The starting design was a 72-residue helical minibinder set against a bacterial pseudouridine-5'-phosphate glycosidase. All structures and binding changes described here came from a computational model, and none was measured.

Target sequence: MDLRFSEEVRRALEAGQPLVALETSVVAQGLPYPDNLAAARACEEAIRRAGAVPAATAIIDGQLCVGLEEPEMRRLAEGKERLLKVASRDFAVAMATRATGGTTVSATCEMAAAAGIRVFSTGGIGGVHRGASEHFDISQDIAALARFPVAVVCAGAKSVLDLPKTMELLETAGVPVIGVGTDELPSFYSRGSGIPLEHRADDVDTAARIARARFESLKQGGVLYTVPPPEETSLPRNEVELHIAATLADADRQGIRGKAVTPFLLSEMAKRTGGKTLKANLALLTNNARFAGQLAVAYARAS

Starting binder: SEELERQEQQLEQEIQAIREEARARARAQGADDDLSDFELAYKGLTPEQMKLLEALLVQYYQVLGEMAEESQ

Backbone model:
């Protein structure tokens, strides 16, 4: 894979420094400016404070980029041009058409693996959509987790998803799901879901040893680390579920489908909760980035 | 800490004030009735308010992260 590196990321790779990948679809298509850029900067700062180097991934004028300069990140955030949402399946088209766009979890997993970056921080993964009874509507993220040797840190699957079905598919794909300090799958805005996890890591050193065994000893695919959202900003699960149900009903009534569903739900959930879900989302992004930085450092030391 | 909680509340108040001013501006400019509160706020931000909001949000998210670390 022909990757362009920022100077900082290139130096970090050559020096064997710990790195954390970051997807940019949340910047380009997920959150509005200036929240999106502020979130990206806060995540990068949390990674640096933990002692690791942030490596945001994107497609810039048809180039697969690992590490972004500030003007490139701002270009994605401001939305002054047409931006493509790039999953792994979209690389060839994005390259051939010299497109610019943010990378999804699947694209970031693939680019991170190709760069030798073992740790990736996100808010939540994609999975099986709620109420997708007529379509096999499953994110490419699960296939990427099964294939690429990347430790993905998240607060679970995105809130719009069917969590039990998403967990069943992760199990079928052979993706270990590790609770960080918990026996219960977090549900993005809420610390719990009612779904038990078979495996937990109570400290970052244990999490690092699991990842090293998976990637270096066993030569297997990825590992999902699920971190509960911070207690200070998390929401009661029952309250969140009521708002999700109401918002999904509104989306259906308005004919909102496909790529438009997540932006609509994000906006409507924030409105219905008086901004609480936005605050929770941004807090969990930063918290996940901090843990991912710590994990990357511990992974490097465990070698 | 009580200081982090005070900082969080102060930043939240400043952010909300900017967003409410921007929503009022968007409505005064004839913004579509169908726009969400998010869309209204962003439609009404001035360039100066965008820069200020960007900086405040970075600080806000950092304070939230520090509060999360303290509870561990």
């Amino acid at each position: 894979m022909d990757l362009r590196f920022s100077e900082e990321v290139r130096r970090a790779l050559e020096a064997g420094q710990p790195l954390v990948a970051l997807e940019t679809s949340v910047v380009a298509q997920g959150l509005p400016y200036p929240d999106n850029l502020a979130a990206a900067r806060a995540c990068e700062e949390a990674i640096r404070r933990a002692g690791a180097v942030p490596a945001a991934t994107a497609i810039i004028d048809g180039q697969l980029c690992v590490g972004l300069e500030e003007p490139e990140m701002r270009r994605l955030a401001e939305g002054k041009e047409r931006l493509l949402k790039v999953a792994s399946r979209d690389f060839a088209v994005a390259m051939a058409t010299r497109a610019t766009g943010g990378t999804t979890v699947s694209a970031t997993c693939e680019m991170a693996a190709a760069a030798g970056i073992r740790v990736f921080s996100t808010g939540g993964i994609g999975g099986v959509h709620r109420g997708a009874s007529e379509h096999f509507d499953i994110s490419q993220d699960i296939a990427a987790l099964a294939r690429f040797p990347v430790a993905v840190v998240c607060a679970g699957a995105k809130s719009v998803l069917d969590l039990p079905k998403t967990m069943e598919l992760l199990e079928t794909a052979g993706v270990p799901v590790i609770g960080v300090g918990t026996d219960e799958l977090p549900s993005f805005y809420s610390r719990g879901s009612g779904i038990p996890l078979e495996h937990r890591a109570d400290d970052v050193d244990t999490a690092a040893r699991i990842a090293r065994a998976r990637f270096e000893s066993l030569k297997q695919g990825g590992v999902l680390y699920t971190v509960p959202p911070p207690e200070e900003t998390s929401l009661p699960r029952n309250e969140v579920e009521l708002h999700i149900a109401a918002t999904l009903a509104d989306a259906d009534r308005q004919g909102i489908r496909g790529k438009a569903v997540t932006p609509f739900l994000l906006s409507e959930m924030a409105k219905r909760t008086g901004g609480k879900t936005l605050k929770a989302n941004l807090a969990l992004l930063t918290n996940n980035a901090r843990f991912a930085g710590q994990l990357a450092v511990a992974y490097a030391r465990a070698s | 800490s009580e200081e982090l909680e005070r900082q969080e509340q102060q930043l939240e108040q400043e952010i909300q004030a900017i967003r409410e001013e921007a929503r009022a501006r968007a409505r005064a400019q004839g913004a579509d009735d169908d726009l969400s509160d998010f869309e209204l706020a962003y439609k009404g931000l001035t360039p100066e308010q965008m820069k200020l909001l960007e900086a405040l949000l970075v600080q806000y998210y950092q304070v939230l992260g520090e509060m999360a670390e303290e509870s561990q």

The binder's third helix lay across two target helices, with Leu57, Val58 and Tyr61 gathered around target Ala38 and Leu64 against target Lys279 and Ala283. Its second helix supplied Phe38 and Tyr42, while its first formed salt bridges from Glu8 and Glu12 to target Lys279 and from Arg19 to target Asp35. This design served as the initial lead.

With Tyr42 to Val, Glu54 to Phe, Leu57 to Trp and Leu64 to Ile, the first candidate was expected to bind far less tightly. It had no reliable pose. Phenylalanine could not reproduce Glu54's salt bridges to target Arg41 and Arg74, and tryptophan may have been too bulky beside target Pro34 and Ala38.

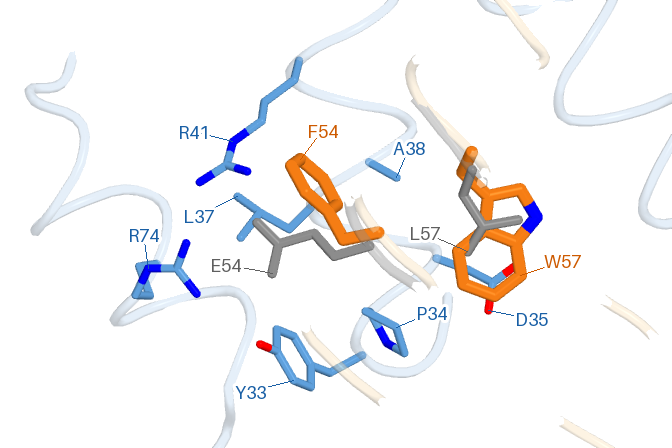
Glu54 to Phe and Leu57 to Trp, overlaid on the earlier pose near target Pro34, Arg41 and Arg74, with old side chains gray, new ones orange and target residues blue. These views use one predicted model apiece and draw its polar contacts as dashes; some don't hold up in repeat predictions, and the text doesn't count them.

Against the current lead, Met50 to Ala, Glu69 to Asp and Gln72 to Leu lowered predicted affinity. Ala50 still touched target Tyr33, and Asp69 gained a salt bridge to target Arg290. Leu72, however, could not keep glutamine's hydrogen bond to that arginine, and alanine probably covered less of the tyrosine ring.

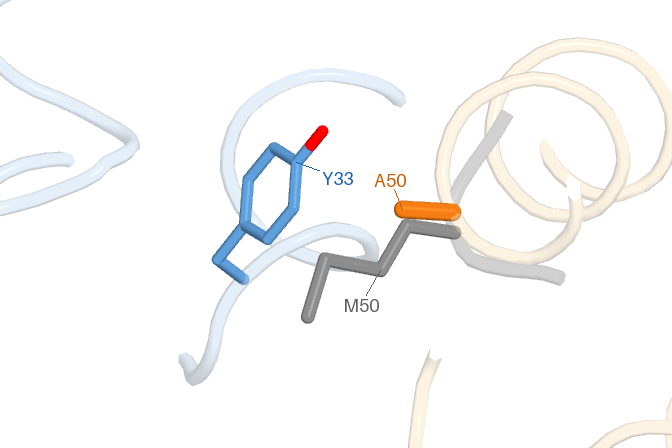
Met50 to Ala beside target Tyr33.

After Leu45 to Arg, Glu54 to Ala and Leu64 to Val, modelled affinity was much lower. The model could not place this binder with confidence. Alanine removed the acid that paired with target Arg41 and Arg74 and hydrogen-bonded to target Tyr33, a plausible cause, though the other mutations may have contributed.

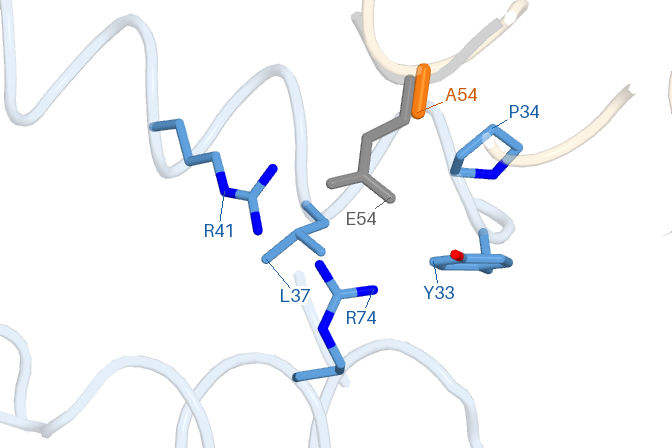
Glu54 to Ala, overlaid on the earlier pose near target Tyr33, Arg41 and Arg74.

For Glu12 to Arg, Arg19 to Asn and Leu57 to Phe, predicted binding worsened sharply. No dependable pose emerged. The first two mutations removed the charges that complemented target Lys279 and Asp35, and the third put a rigid ring where leucine had fitted against target Pro34 and Ala38.

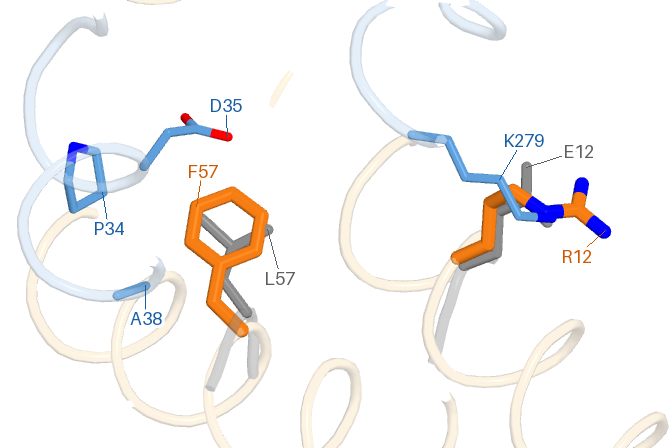
Leu57 to Phe and Glu12 to Arg, overlaid on the earlier pose near target Pro34, Ala38 and Lys279.

With Leu53 to Val and Glu69 to Lys, the binder was expected to bind less tightly. The shorter valine hardly reached target Pro34. Lys69 kept little of glutamate's contact with target Arg290, perhaps because the two positive charges repelled.

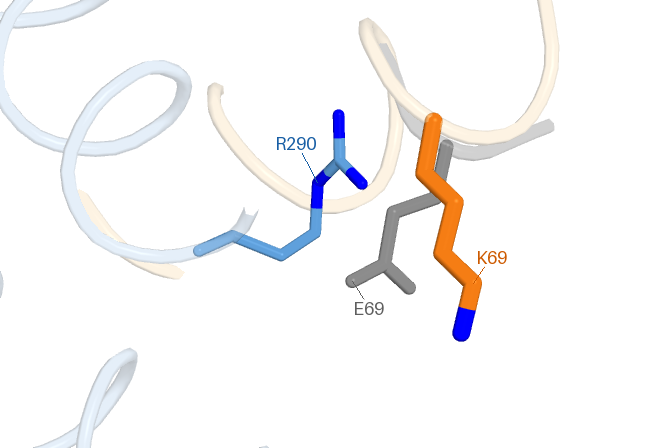
Glu69 to Lys beside target Arg290.

Relative to the current lead, Glu8 to Asp, Tyr42 to Phe, Leu57 to Met and Ser71 to Pro reduced computed affinity. Asp8 and Met57 kept their predecessors' contacts, but Phe42 lost the hydrogen bond to target Asp35, and helix-breaking Pro71 lost the one to target Glu232. The pose shifted, gaining a salt bridge to target Lys271 but separating binder Glu54 and Val58 from target Arg41.

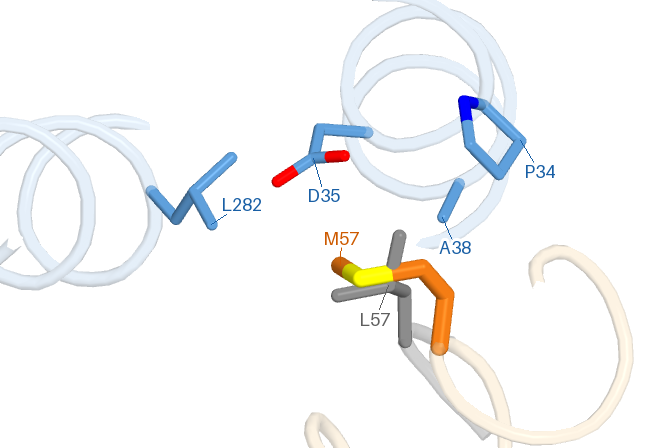
Leu57 to Met near target Pro34, Asp35 and Ala38.

After Phe38 to His and Gln62 to Leu, predicted affinity was higher. Phe38 had rested on target Ala270 and Leu278, whereas histidine lay against target Pro32 and used its polar ring to hydrogen-bond to target Asp35. Gln62 had only grazed target Glu45, while leucine packed against both it and target Ala42. Either change could explain the gain, and both were carried into the new lead.

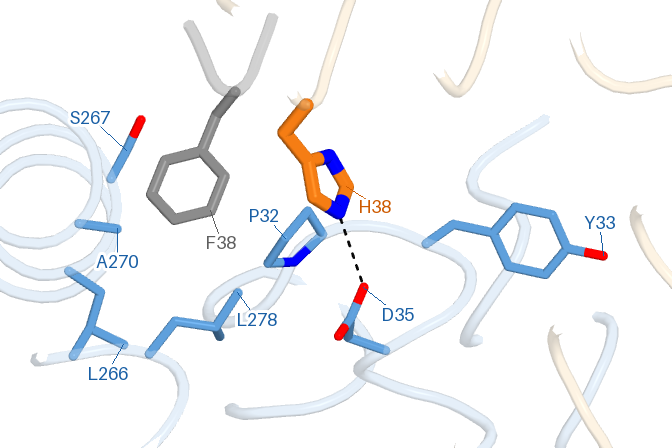
Phe38 to His among target Pro32, Asp35, Ala270 and Leu278.

For Glu12 to Lys and Ala68 to Leu, modelled binding was far weaker. Lys12 made no lasting contact where glutamate had paired with target Lys279. Leu68 reached target Asn287 as well as Pro230, but its bulk may have displaced the helix end, since binder Glu69 and Ser71 lost their polar links to target Arg290 and Glu232.

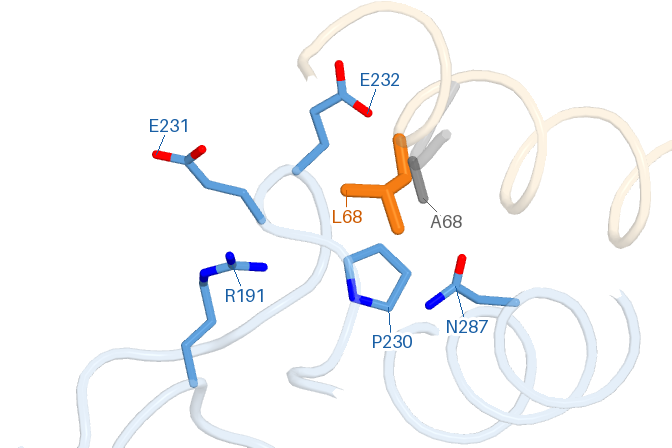
Ala68 to Leu near target Pro230, Glu232 and Asn287.

With Tyr61 to Lys, Leu62 to Ala and Met67 to Phe, the binder was expected to bind much less tightly. Its placement was uncertain. Lysine put a charge where a ring had covered target Ala38 and Leu282, and alanine offered little to target Ala42 and Glu45, so lost hydrophobic packing was a likely cause.

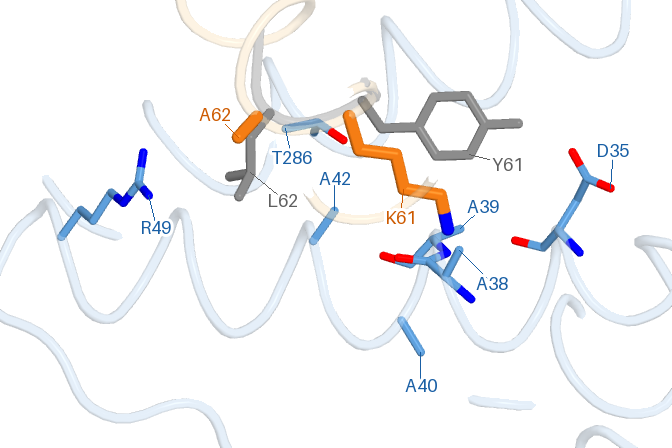
Tyr61 to Lys and Leu62 to Ala, overlaid on the earlier pose near target Ala38 and Ala42.

Compared with the current lead, Glu5 to Arg, Tyr42 to Leu and Tyr61 to Phe raised predicted affinity. Position 5 stayed clear of the target, and Leu42 kept the contact with target Tyr33. Phe61 gave up the hydrogen bond to target Asp35 but packed on target Ala38, Ala39 and Leu282 and gained a backbone hydrogen bond to target Thr286, suggesting that the ring mattered more than the hydroxyl. Binder His38 switched its hydrogen bond to the backbone of target Tyr33. All three mutations were kept.

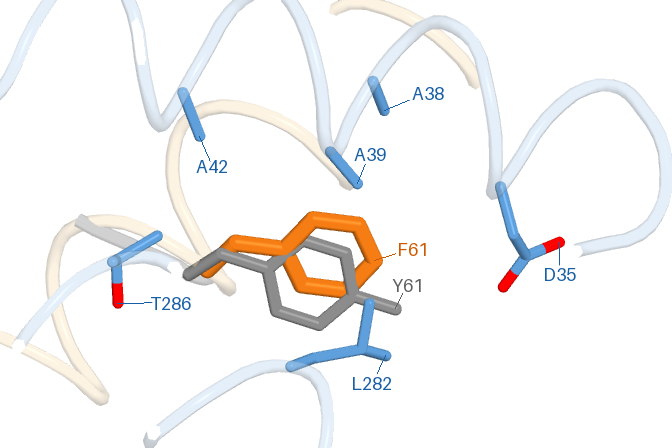
Tyr61 to Phe among target Ala38, Ala39, Leu282 and Thr286.

After Arg5 to Lys, His38 to Gln and Leu62 to Val, computed affinity was lower. Lys5 stayed off the interface, and Gln38 bonded to target Asp35 in place of the Tyr33 backbone. Val62 kept target Ala42 but lost Glu45 and Ala46, and binder Phe61 lost its bond to target Thr286.

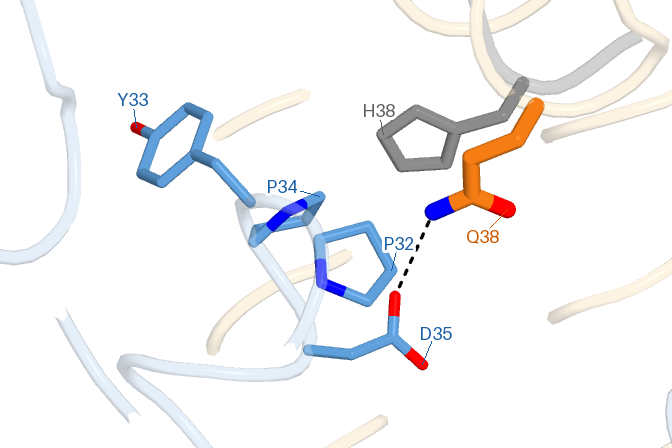
His38 to Gln near target Pro32, Tyr33 and Asp35.

For Arg19 to Tyr, Glu48 to Ala, Leu62 to Val and Ala68 to Gly, predicted binding held about level. Tyr19 lost the salt bridge to target Asp35, Gly68 only brushed target Pro230 and Asn287, and position 48 stayed out of contact. Val62 retained target Ala42 and Glu45 this time, so valine alone may not explain the previous decline. The contacts did not show why these losses were tolerated, and the lead was unchanged.

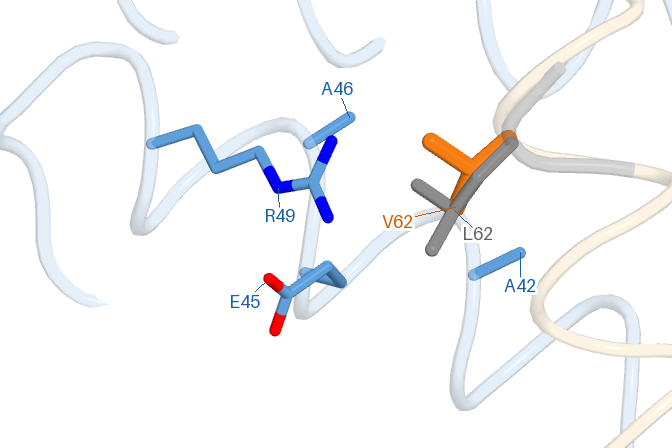
Leu62 to Val near target Ala42, Glu45 and Ala46.

With Leu57 to Ile and Val58 to Leu, weaker binding was expected. Ile57 kept the same partners, but Leu58 lost target Ala38. The reshaped pair may have unsettled the helix, as binder Phe61 lost its bond to target Thr286 and Leu62 left target Ala46. New hydrogen bonds from binder Gln72 did not make up the difference.

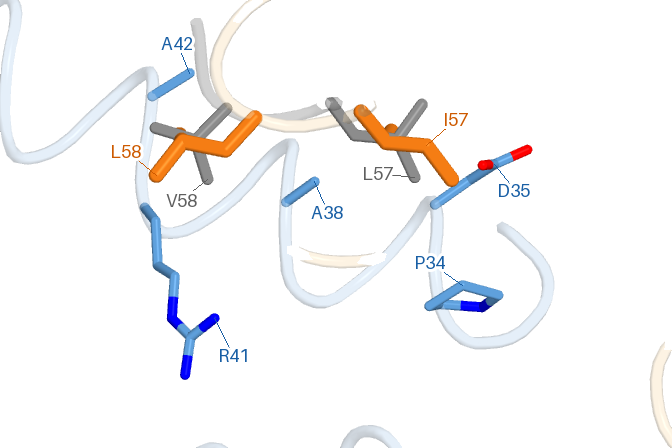
Leu57 to Ile and Val58 to Leu near target Pro34, Ala38 and Arg41.

Taking the current lead as baseline, Tyr60 to Trp, Leu62 to Met and Leu64 to His greatly lowered predicted affinity. Trp60 added packing on target Lys279 and Leu282, and Met62 traded target Ala46 for Arg49. His64 scarcely touched target Lys279 and Ala283, where leucine had packed, suggesting that a polar ring suited this spot poorly.

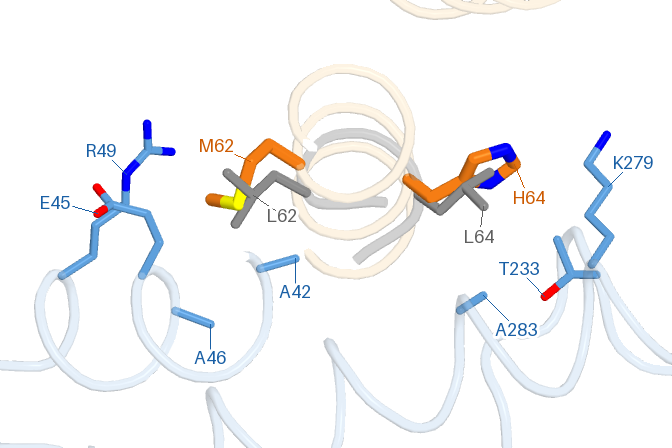
Leu62 to Met and Leu64 to His near target Ala42, Arg49, Lys279 and Ala283.

After Ala55 to Asp, Met67 to Tyr, Ala68 to Gly and Glu69 to Ala, modelled affinity was higher. Asp55 made no steady contact, while Tyr67 packed against target Glu232, which methionine had only skimmed. Gly68 touched the target lightly, and Ala69 stayed on target Arg290 without the salt bridge. These smaller residues may have let the helix settle closer, since binder Gly65 gained a backbone hydrogen bond to target Thr286. All four mutations were carried forward.

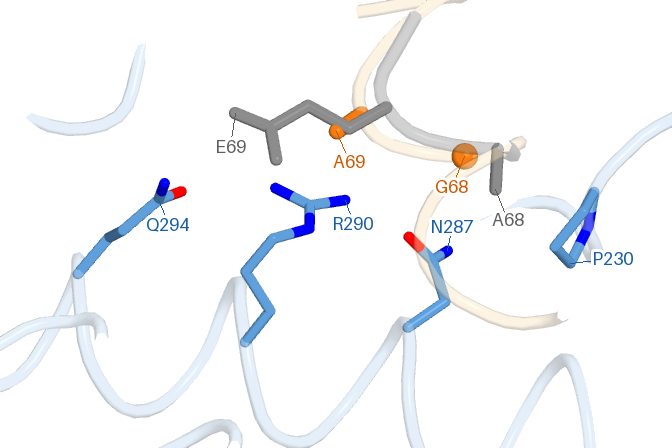
Ala68 to Gly and Glu69 to Ala near target Pro230, Asn287 and Arg290.

That candidate was the best overall, with a confidently modelled interface and far stronger predicted binding than the starting design.

Final binder: SEELRRQEQQLEQEIQAIREEARARARAQGADDDLSDHELALKGLTPEQMKLLEDLLVQYFLVLGEYGAESQ

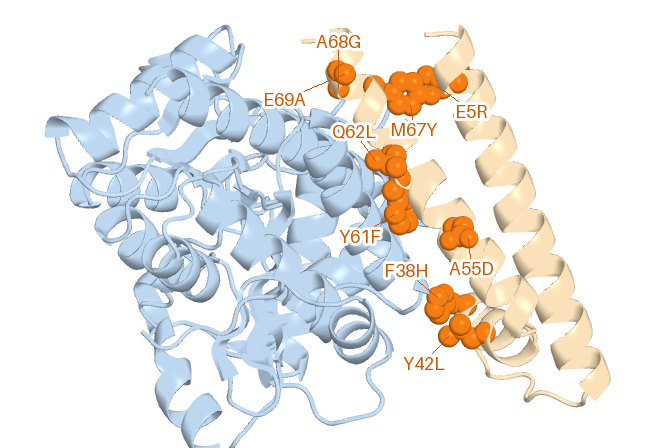
The final complex, with the target pale blue, the binder pale orange and side chains that differ from the start as orange spheres.

Because mutations always came in groups, preferences at single positions remained inferences. The predictions favored a hydrophobic face on the binder's third helix: Leu53 and Leu57 over target Pro34, compact Val58 and aromatic Phe61 around target Ala38, Leu62 on target Ala42, and Leu64 on target Ala283. Around it, they favored Glu54 between target Arg41 and Arg74, His38 at the target's Pro32–Tyr33 loop, and acids at binder positions 8 and 12 near target Lys279, although only Glu8 kept its salt bridge in the final model. Toward the helix end, they favored Tyr67 against target Glu232 and small residues at 68 and 69. They argued against removing the acid at binder position 54, positive charge at 12, 61 or 69, bulk at 68, and replacing Leu57 or Leu64, even with similar side chains.